# An antibody Fv against a Stakelama YbjN domain-containing protein

The starting design was an antibody Fv that sat on a YbjN domain-containing protein from Stakelama, mainly through its light chain. Structures and binding outcomes here were computed, and none was measured experimentally.

Target sequence: MAKPSSSWARVAGRNITADPIVIANIVRGEGYKVQAGKQQDGAPFLQSDMQGLPFTIFMNNCIAGKACRTIQFYAGFSVSTPRSLELINRWNQTKRFAKAYIDDQDDPRLEMDLNLADGGIARDNFIADFQLWVRLLAQFRDHIGWNSESDGHSGSDNSD

Starting design: VH: QVQLVQSGAEVKKPGSSVKVSCKTSGGTFSNFVFNWVRQAPGQGPEWMGRVIASDGGTNYAQKFQGRITITADKSTSTAYMELSSLTSEDTAIYYCARIDLGKPPLSIEYWGQGTLVTVSS VL: QSVLTQPPSASGTPGQRVTISCSGSSSDDVVYSFNWYQHLPGTAPKLLMSSLIRRASGVPARFSGSKSGTSASLAISGLRSEDEADYYCASIEFDSDERVFGGGTKLTVL

Co-folded model of the target and the binder:
């Protein structure tokens, strides 16, 4: 419930940019455990999970791992039975915001990018997009019929 | 094709300096990050530092801060690592490694053949 | 010194699967991502796996990586004599941006 005075008071520099510490704290505030790490080129990432379903938040378009401009929510699935390209295409036809594909190792992937360049976005907008990601991730698991008992592990960076 | 060719082996006295070169081909030089890693006999690899070719920005391991200089020269497509105040503990094979930020995946690295530096009195 | 711990050796017979582990300290706030390198004596080290991109270009599918708890593993299936080499894991420290390497695992193919 946003009162007019509280939403107005957030204009003065509280926008969310692709800062891993700030984003980690927001995601923790939404009830998620978050660990931070660095990719081999120095770009930061955050690792979390939704009820045992791992996902990663990559910071992208960085200068030497800093001043990043975008982020990507990412999740991967290891499957025992290949999923068809038609199944993946149907996801992309019927869902917005998060794209899906089969990687070069025959495993499904889900990605959702946010542009946070040039002053970022309002905190409430970021939280709404994060919660959208969480919902889409759960829907994608159901869409591909992924099951931890019969398939492999889900993961965001080979954390199967 | 990607190649990283390093300068030849060197024998140095304690207290002196060594400068190892790493010439590369293939790709766009300004997209490269050059890492320097050494490996002493019987030990694992040890990261020394890196330079970003586009702007010359460096990051050095704390252990080497103050006696290492890493540079990149676009005109010769060559990265350099200079280590001063050598002791026998600096005897190792020194490697350069290149990351091409302009190609997916961003973490693909290619390594030079290594340069043996021996420090003895 | 080395923040990442690997067994000093591993072995297997041709055709078998071998696993090489790598562990680093993690905390509630920090996690390692892991790269794997193959080093044949007298040659340049070669990147095998990036934990975020998976296999490097040109690396056979019989090489795979995984993570379990606070450990990472490199698995080699269908073991061949040419896989006999030193294997290193590596990551980047979050606060310092310093690269760290494991001590290495010497793989012997029996």
């Amino acid at each position: 419930m946003a009162k007019p005075s509280s939403s107005w008071a957030r204009v003065a520099g509280r926008n969310i940019t692709a800062d891993p510490i700030v984003i980690a704290n927001i995601v923790r505030g939404e009830g998620y455990k978050v660990q931070a790490g660095k990719q081999q080129d120095g770009a930061p990432f955050l690792q979390s999970d939704m009820q045992g379903l791992p996902f990663t938040i990559f910071m992208n378009n960085c200068i030497a791992g800093k001043a990043c401009r975008t982020i990507q929510f990412y999740a991967g699935f290891s499957v025992s039975t290949p999923r068809s390209l038609e199944l993946i295409n149907r996801w992309n036809q019927t869902k917005r915001f998060a794209k899906a594909y089969i990687d070069d190792q025959d495993d499904p992937r889900l990605e959702m990018d946010l542009n946070l360049a040039d002053g970022g976005i309002a905190r409430d907008n970021f939280i709404a997009d994060f919660q959208l990601w969480v919902r889409l991730l759960a829907q994608f698991r159901d869409h591909i019929g992924w099951n931890s008992e019969s398939d492999g592990h889900s993961g965001s960076d080979n954390s199967d | 094709q990607v190649q990283l060719v390093q300068s030849g082996a060197e024998v140095k006295k304690p207290g002196s300096s060594v400068k190892v070169s790493c010439k590369t081909s293939g790709g766009t030089f300004s997209n490269f990050v050059f890492n320097w890693v050494r490996q002493a006999p019987g030990q694992g690899p040890e990261w020394m530092g890196r330079v970003i070719a586009s702007d010359g920005g460096t990051n050095y391991a704390q252990k080497f801060q103050g006696r290492i200089t890493i540079t990149a020269d676009k005109s010769t497509s060559t990265a350099y690592m200079e280590l001063s105040s050598l002791t026998s503990e600096d005897t190792a094979i020194y490697y350069c490694a290149r990351i091409d930020l302009g190609k997916p995946p961003l973490s693909i690295e290619y390594w030079g053949q290594g340069t043996l530096v021996t420090v003895s009195s | 010194q080395s923040v990442l711990t690997q067994p000093p050796s591993a072995s297997g017979t041709p055709g078998q699967r071998v696993t090489i582990s790598c562990s680093g300290s993690s905390s509630d706030d920090v996690v390692y991502s892991f790269n794997w390198y193959q080093h044949l004596p007298g040659t340049a080290p070669k990147l095998l796996m990036s934990s975020l991109i998976r296999r490097a270009s040109g690396v056979p599918a019989r090489f795979s990586g995984s993570k379990s708890g606070t450990s990472a593993s490199l698995a080699i299936s269908g073991l061949r004599s040419e896989d006999e080499a030193d294997y290193y894991c590596a990551s980047i420290e979050f606060d310092s941006d310093e690269r760290v390497f494991g001590g290495g695992t010497k793989l012997t193919v029996l």

Numbering runs sequentially along each chain, without an antibody scheme. CDR-L1 lay along a target strand, with light D29 and V31 hydrogen bonding backbone to backbone with target A36. CDR-L3 covered target K38 and Q40, while CDR-L2 reached from target F45 and F58 to an acidic patch around D103. The heavy chain touched target Q40, D41 and A64. Each candidate was made from, and compared with, the best design so far, called the reference.

## The light-chain loops

The first candidate combined light D29A, L52I and F94N and scored far below the reference. Light D29 had formed a salt bridge with target R28, light L52 had rested on target F45 and F58, and light F94 had covered target A36 to K38. No reliable pose emerged, and the loss could not be assigned to one substitution.

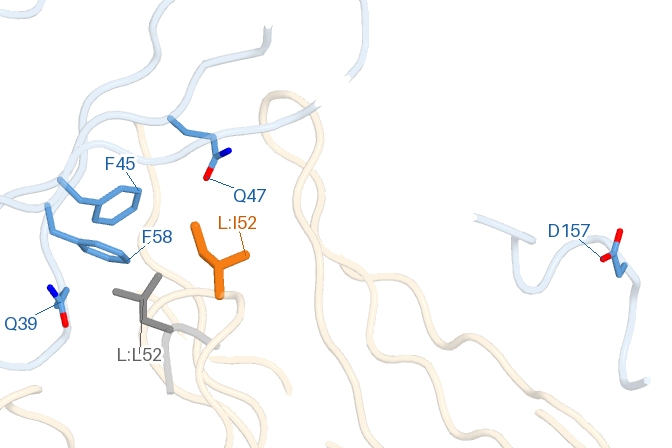
Light L52I near target Q39, F45 and F58, with the old side chain gray, the new one orange and target residues blue. Throughout, dashed lines are the polar contacts of just the one model drawn; the text counts only contacts that most of the models share.

Light D28N, R54F and F94I together also scored far below the reference. Light D28 had only grazed the target, but light R54 had paired with target D103 and D107, which phenylalanine cannot do. Light F94 changed too, and without a dependable pose the cause stayed open.

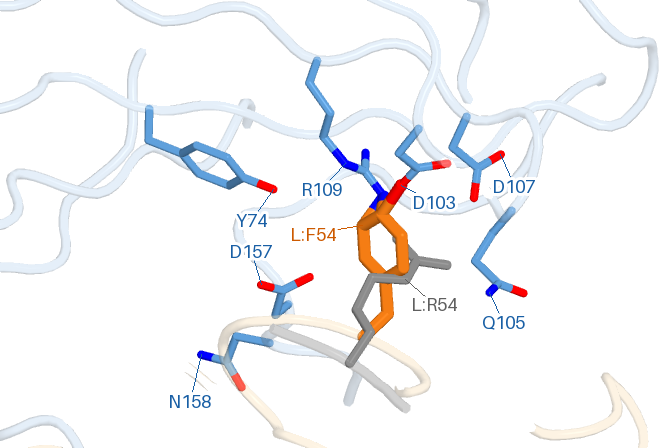
Light R54F beside target D103, Q105, D107 and R109.

With light D29I alone, the candidate scored far below the reference. The model could no longer place it convincingly. Isoleucine cannot form the salt bridge with target R28, and its branching may also have disturbed the backbone pairing with target A36.

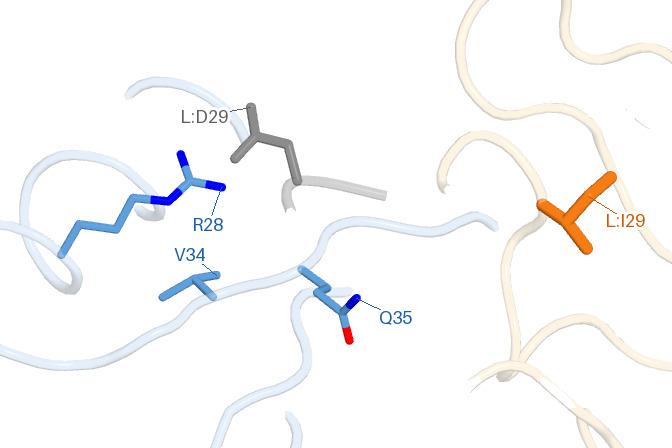
Light D29I laid onto the earlier design's pose, near target R28, V34 and Q35.

Light F94L scored about level with the reference and was not kept. Leucine still covered target A36, G37 and K38, although the backbone hydrogen bond to K38 disappeared. Hydrophobic bulk apparently sufficed without an aromatic ring.

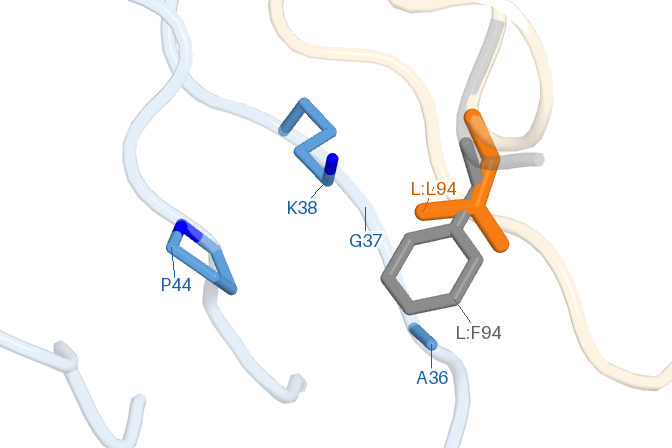
Light F94L against target A36, G37 and K38.

## Around the target's Q35 to D41 stretch

Heavy L106Y gave a candidate that scored below the reference. Leucine had made no consistent contact, whereas tyrosine leaned on target D41. Light L52 meanwhile lost target F45, so the ring may have been accommodated at the expense of packing elsewhere.

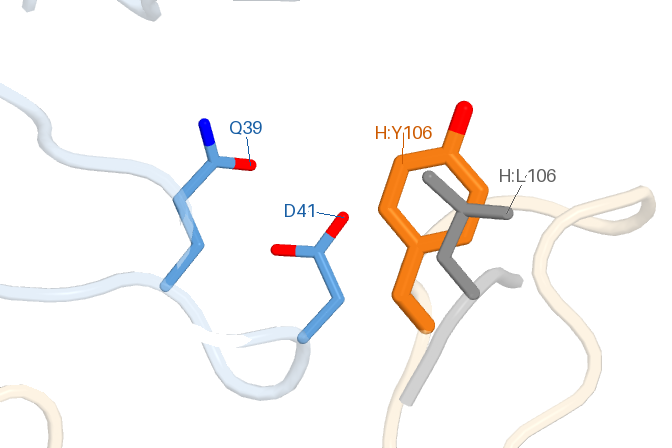
Heavy L106Y near target Q39 and D41.

Light V30Q scored above the reference and replaced it. Both valine and glutamine merely brushed target Q35 and A36, so the contacts did not explain the gain. A polar side chain may simply have suited this peripheral position.

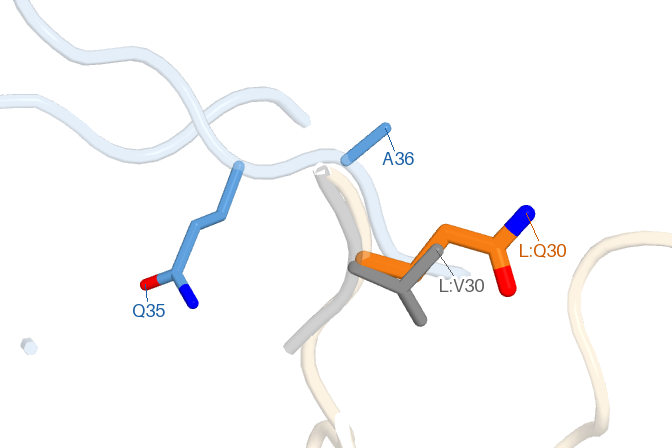
Light V30Q beside target Q35 and A36.

The combination of heavy R50K, light S27P and light R54H scored below the new reference. Heavy position 50 stayed marginal, and proline lost light S27's backbone hydrogen bond to target Q35, though light D28 gained one. Light R54 had only skimmed target D103 in this reference, while histidine hydrogen bonded to target R109 and the backbone of N158 to D160. The pose shifted, and the added contacts brought no net benefit.

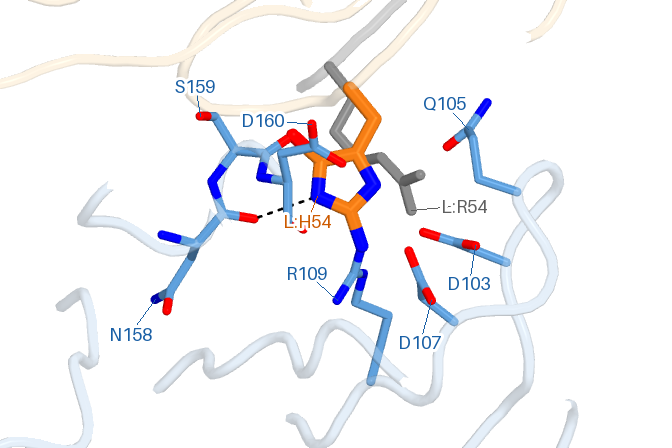
Light R54H among target Q105, R109, N158, S159 and D160.

Next came light D29I, I92L and D97N, which scored far below the reference. No credible pose remained. Light I92 had rested on target K38 and Q40, and asparagine removed the charge that paired light D97 with target K38. Light D29I had been as damaging alone, so the other two could not be judged.

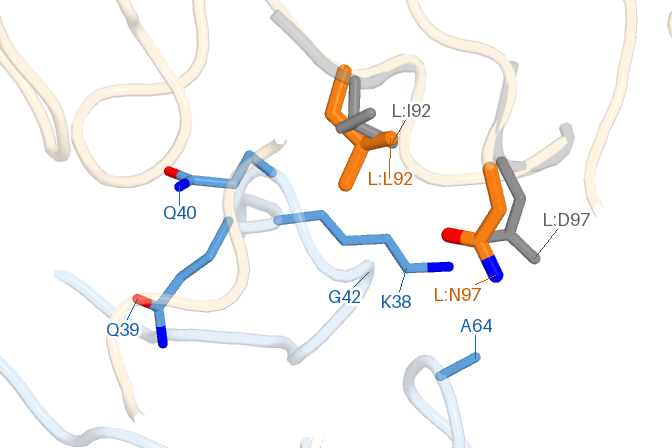
Light I92L and D97N laid onto the earlier design's pose, near target K38, Q39 and Q40.

A candidate carrying light I53N scored below the reference. Isoleucine had grazed target R109, and asparagine grazed target Q105 and D157 instead. Backbone hydrogen bonds rearranged elsewhere and light L52 lost target F45, suggesting an indirect cost specific to this pose.

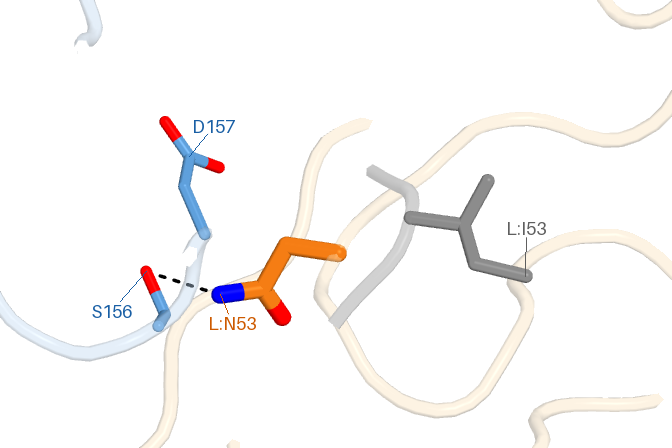
Light I53N near target S156 and D157, with the old binder laid onto the new pose.

Heavy I99K with light V31L and D97E scored far below the reference. Heavy I99 had contacted target Q40 and D41, light V31 had fitted against target Q35 and F45, and light D97 had paired with target K38. All three side chains grew longer, so crowding was plausible, but there was no trustworthy pose to check.

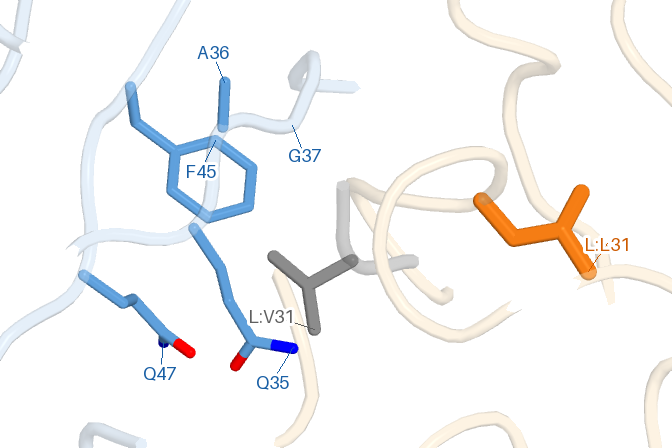
Light V31L laid onto the earlier design's pose, near target Q35, A36 and F45.

## CDR-H3, the target's sheet and the rim

Heavy F32V and I52R, together with light I92V, scored above the reference and were all carried forward. Heavy position 32 made no lasting contact either way. Heavy I52 had rested on target I63 and A64, whereas arginine only skimmed target D41 and A64. The smaller light V92 kept target K38 and Q40.

The pose shifted, and CDR-H3 engaged the target's sheet. Heavy K103 gained a salt bridge with target E111 and a hydrogen bond to target Y101, and heavy P104 settled on target F58. This repositioning may explain the gain, though no single substitution could be credited.

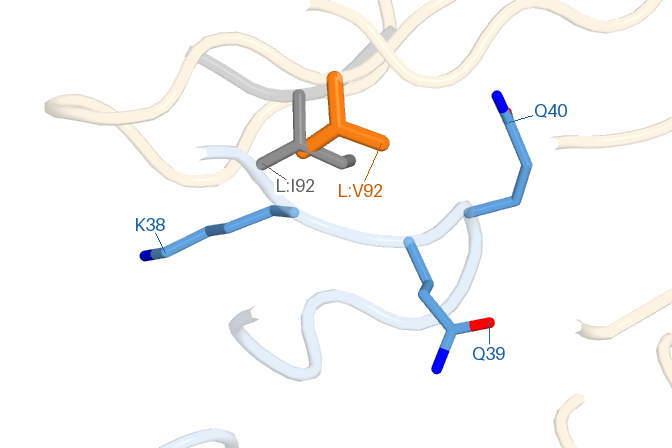
Light I92V against target K38, Q39 and Q40.

Heavy K103N with light Q30V and I53N scored about the same as this reference, which stayed. Heavy N103 traded the salt bridge with target E111 for a hydrogen bond and lost target Y101. Light V30 remained peripheral, and light N53 lay against target N158, as isoleucine had, and also S159. The earlier preferences at light 30 and 53 were not evident in this combination.

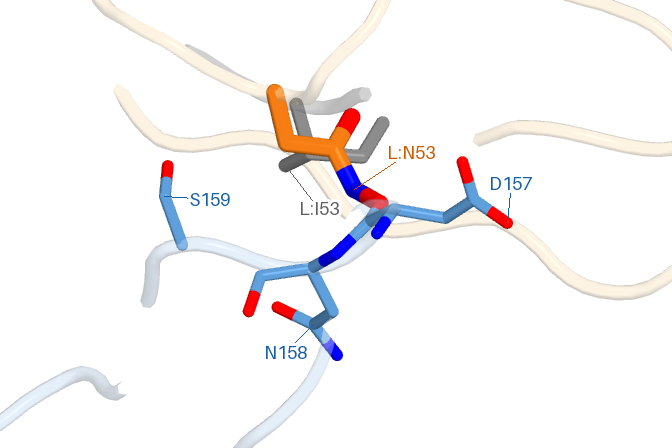
Light I53N beside target D157, N158 and S159.

The heavy L101F candidate scored below the reference. Both side chains lay against target D41, so the contacts gave no clear reason. A rigid ring may have fitted less well beside that acidic loop residue.

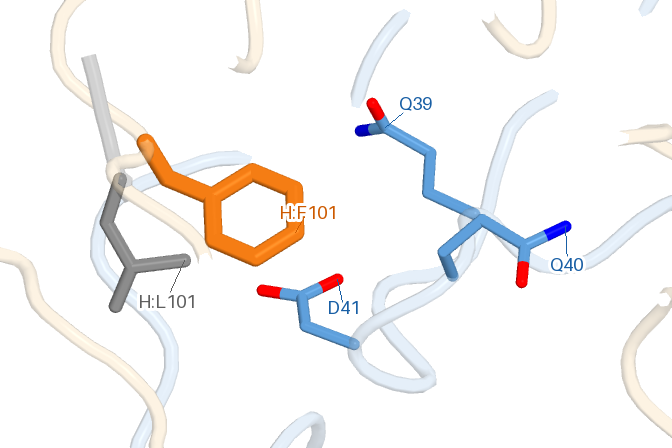
Heavy L101F near target Q39, Q40 and D41.

With heavy P105W, the design scored below the reference. Tryptophan kept proline's contacts with target F58 and Y74, reached Y101 and hydrogen bonded to E111. Proline restricts the backbone, and its hold on the loop's shape may have mattered more than extra contacts.

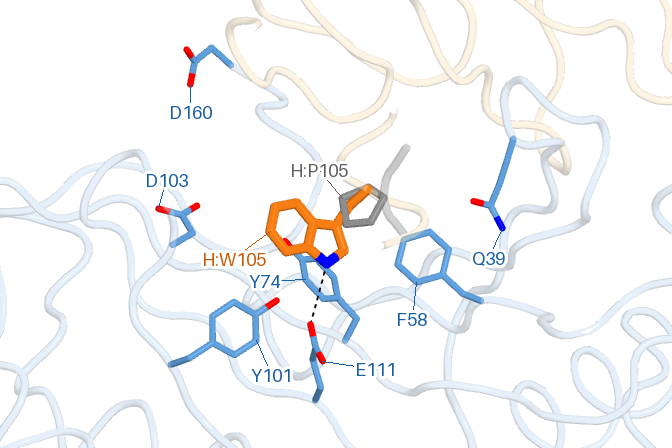
Heavy P105W among target F58, Y74, Y101 and E111.

Heavy I99L scored on a par with the reference and was not adopted. Leucine kept target Q40 and added D41, while light R99 lost its packing against target Q40. The two aliphatic side chains seemed interchangeable here.

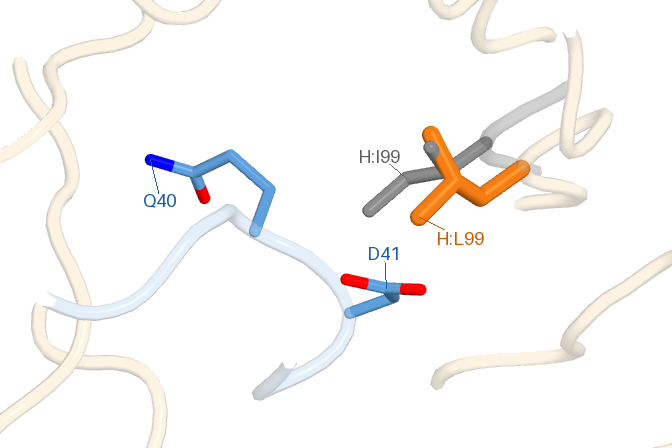
Heavy I99L beside target Q40 and D41.

On its own, heavy K103N scored about even with the reference, which was retained. Asparagine only brushed target K99 and E111, giving up lysine's salt bridge and its hydrogen bond to target Y101. Lysine had also sat near the positive target K99, so attraction and repulsion may have roughly cancelled.

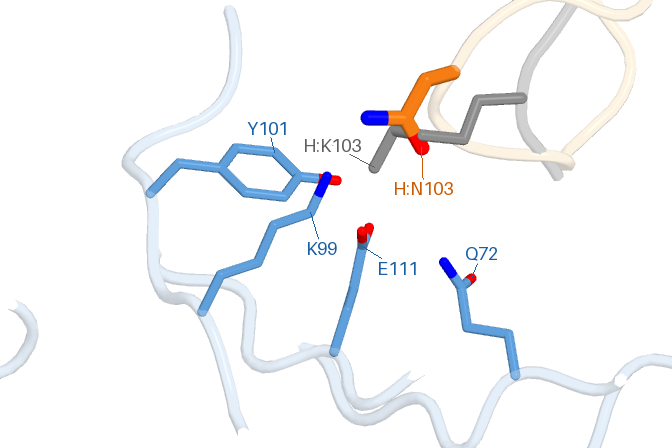
Heavy K103N near target K99, Y101 and E111.

Combining heavy I99L with light Q30V and I53N scored much like the reference and did not displace it. Heavy L99 again reached target Q40 and D41, light V30 stayed marginal, and light N53 slipped from target N158 to graze D157. Light L52 lost target F58, and light A90 and R99 lost contacts with target Q40, without an evident net cost.

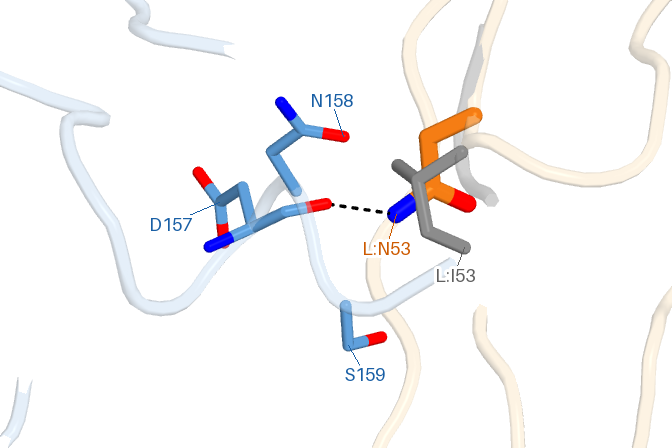
Light I53N near target D157, N158 and S159.

## What the target wants from a binder

The best design carried light V30Q and I92V with heavy F32V and I52R. It scored far above the start, and its predicted interface was moderately confident.

Final design: VH: QVQLVQSGAEVKKPGSSVKVSCKTSGGTFSNVVFNWVRQAPGQGPEWMGRVRASDGGTNYAQKFQGRITITADKSTSTAYMELSSLTSEDTAIYYCARIDLGKPPLSIEYWGQGTLVTVSS VL: QSVLTQPPSASGTPGQRVTISCSGSSSDDQVYSFNWYQHLPGTAPKLLMSSLIRRASGVPARFSGSKSGTSASLAISGLRSEDEADYYCASVEFDSDERVFGGGTKLTVL

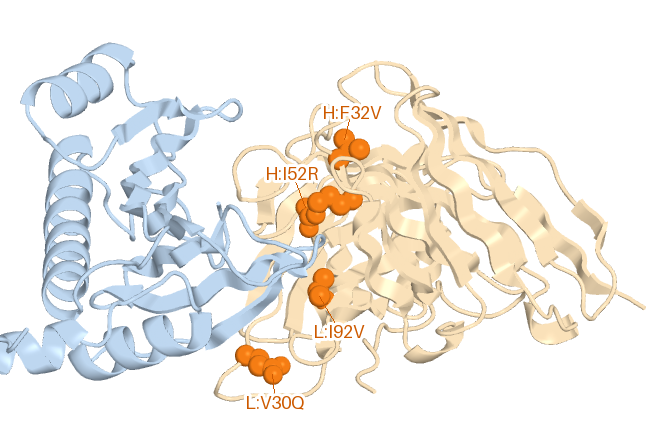
The whole final complex, with the target pale blue, the binder pale orange and side chains that differ from the start as orange spheres.

The predictions favored keeping CDR-L1 paired with target A36 through light D29 and V31. Every candidate that replaced light D29 lost its pose, although the final model no longer showed the salt bridge with target R28. Around target K38 and Q40, the best design used a small aliphatic residue at light 92, aspartate at light 97 and a large hydrophobic residue at light 94, where leucine did as well as phenylalanine. Light L52 lay on target F58, and light R54 paired with target D104. These roles were less certain for light 52, 54, 92 and 97, which were only changed in combinations.

In CDR-H3, the predictions favored isoleucine or leucine at heavy 99, leucine at heavy 101 and 106, and proline at heavy 105 against target F58 and Y74. Heavy 103 accepted lysine or asparagine. They argued against removing light D29 and against the aromatic side chains tried at heavy 101, 105 and 106, even where those added contacts.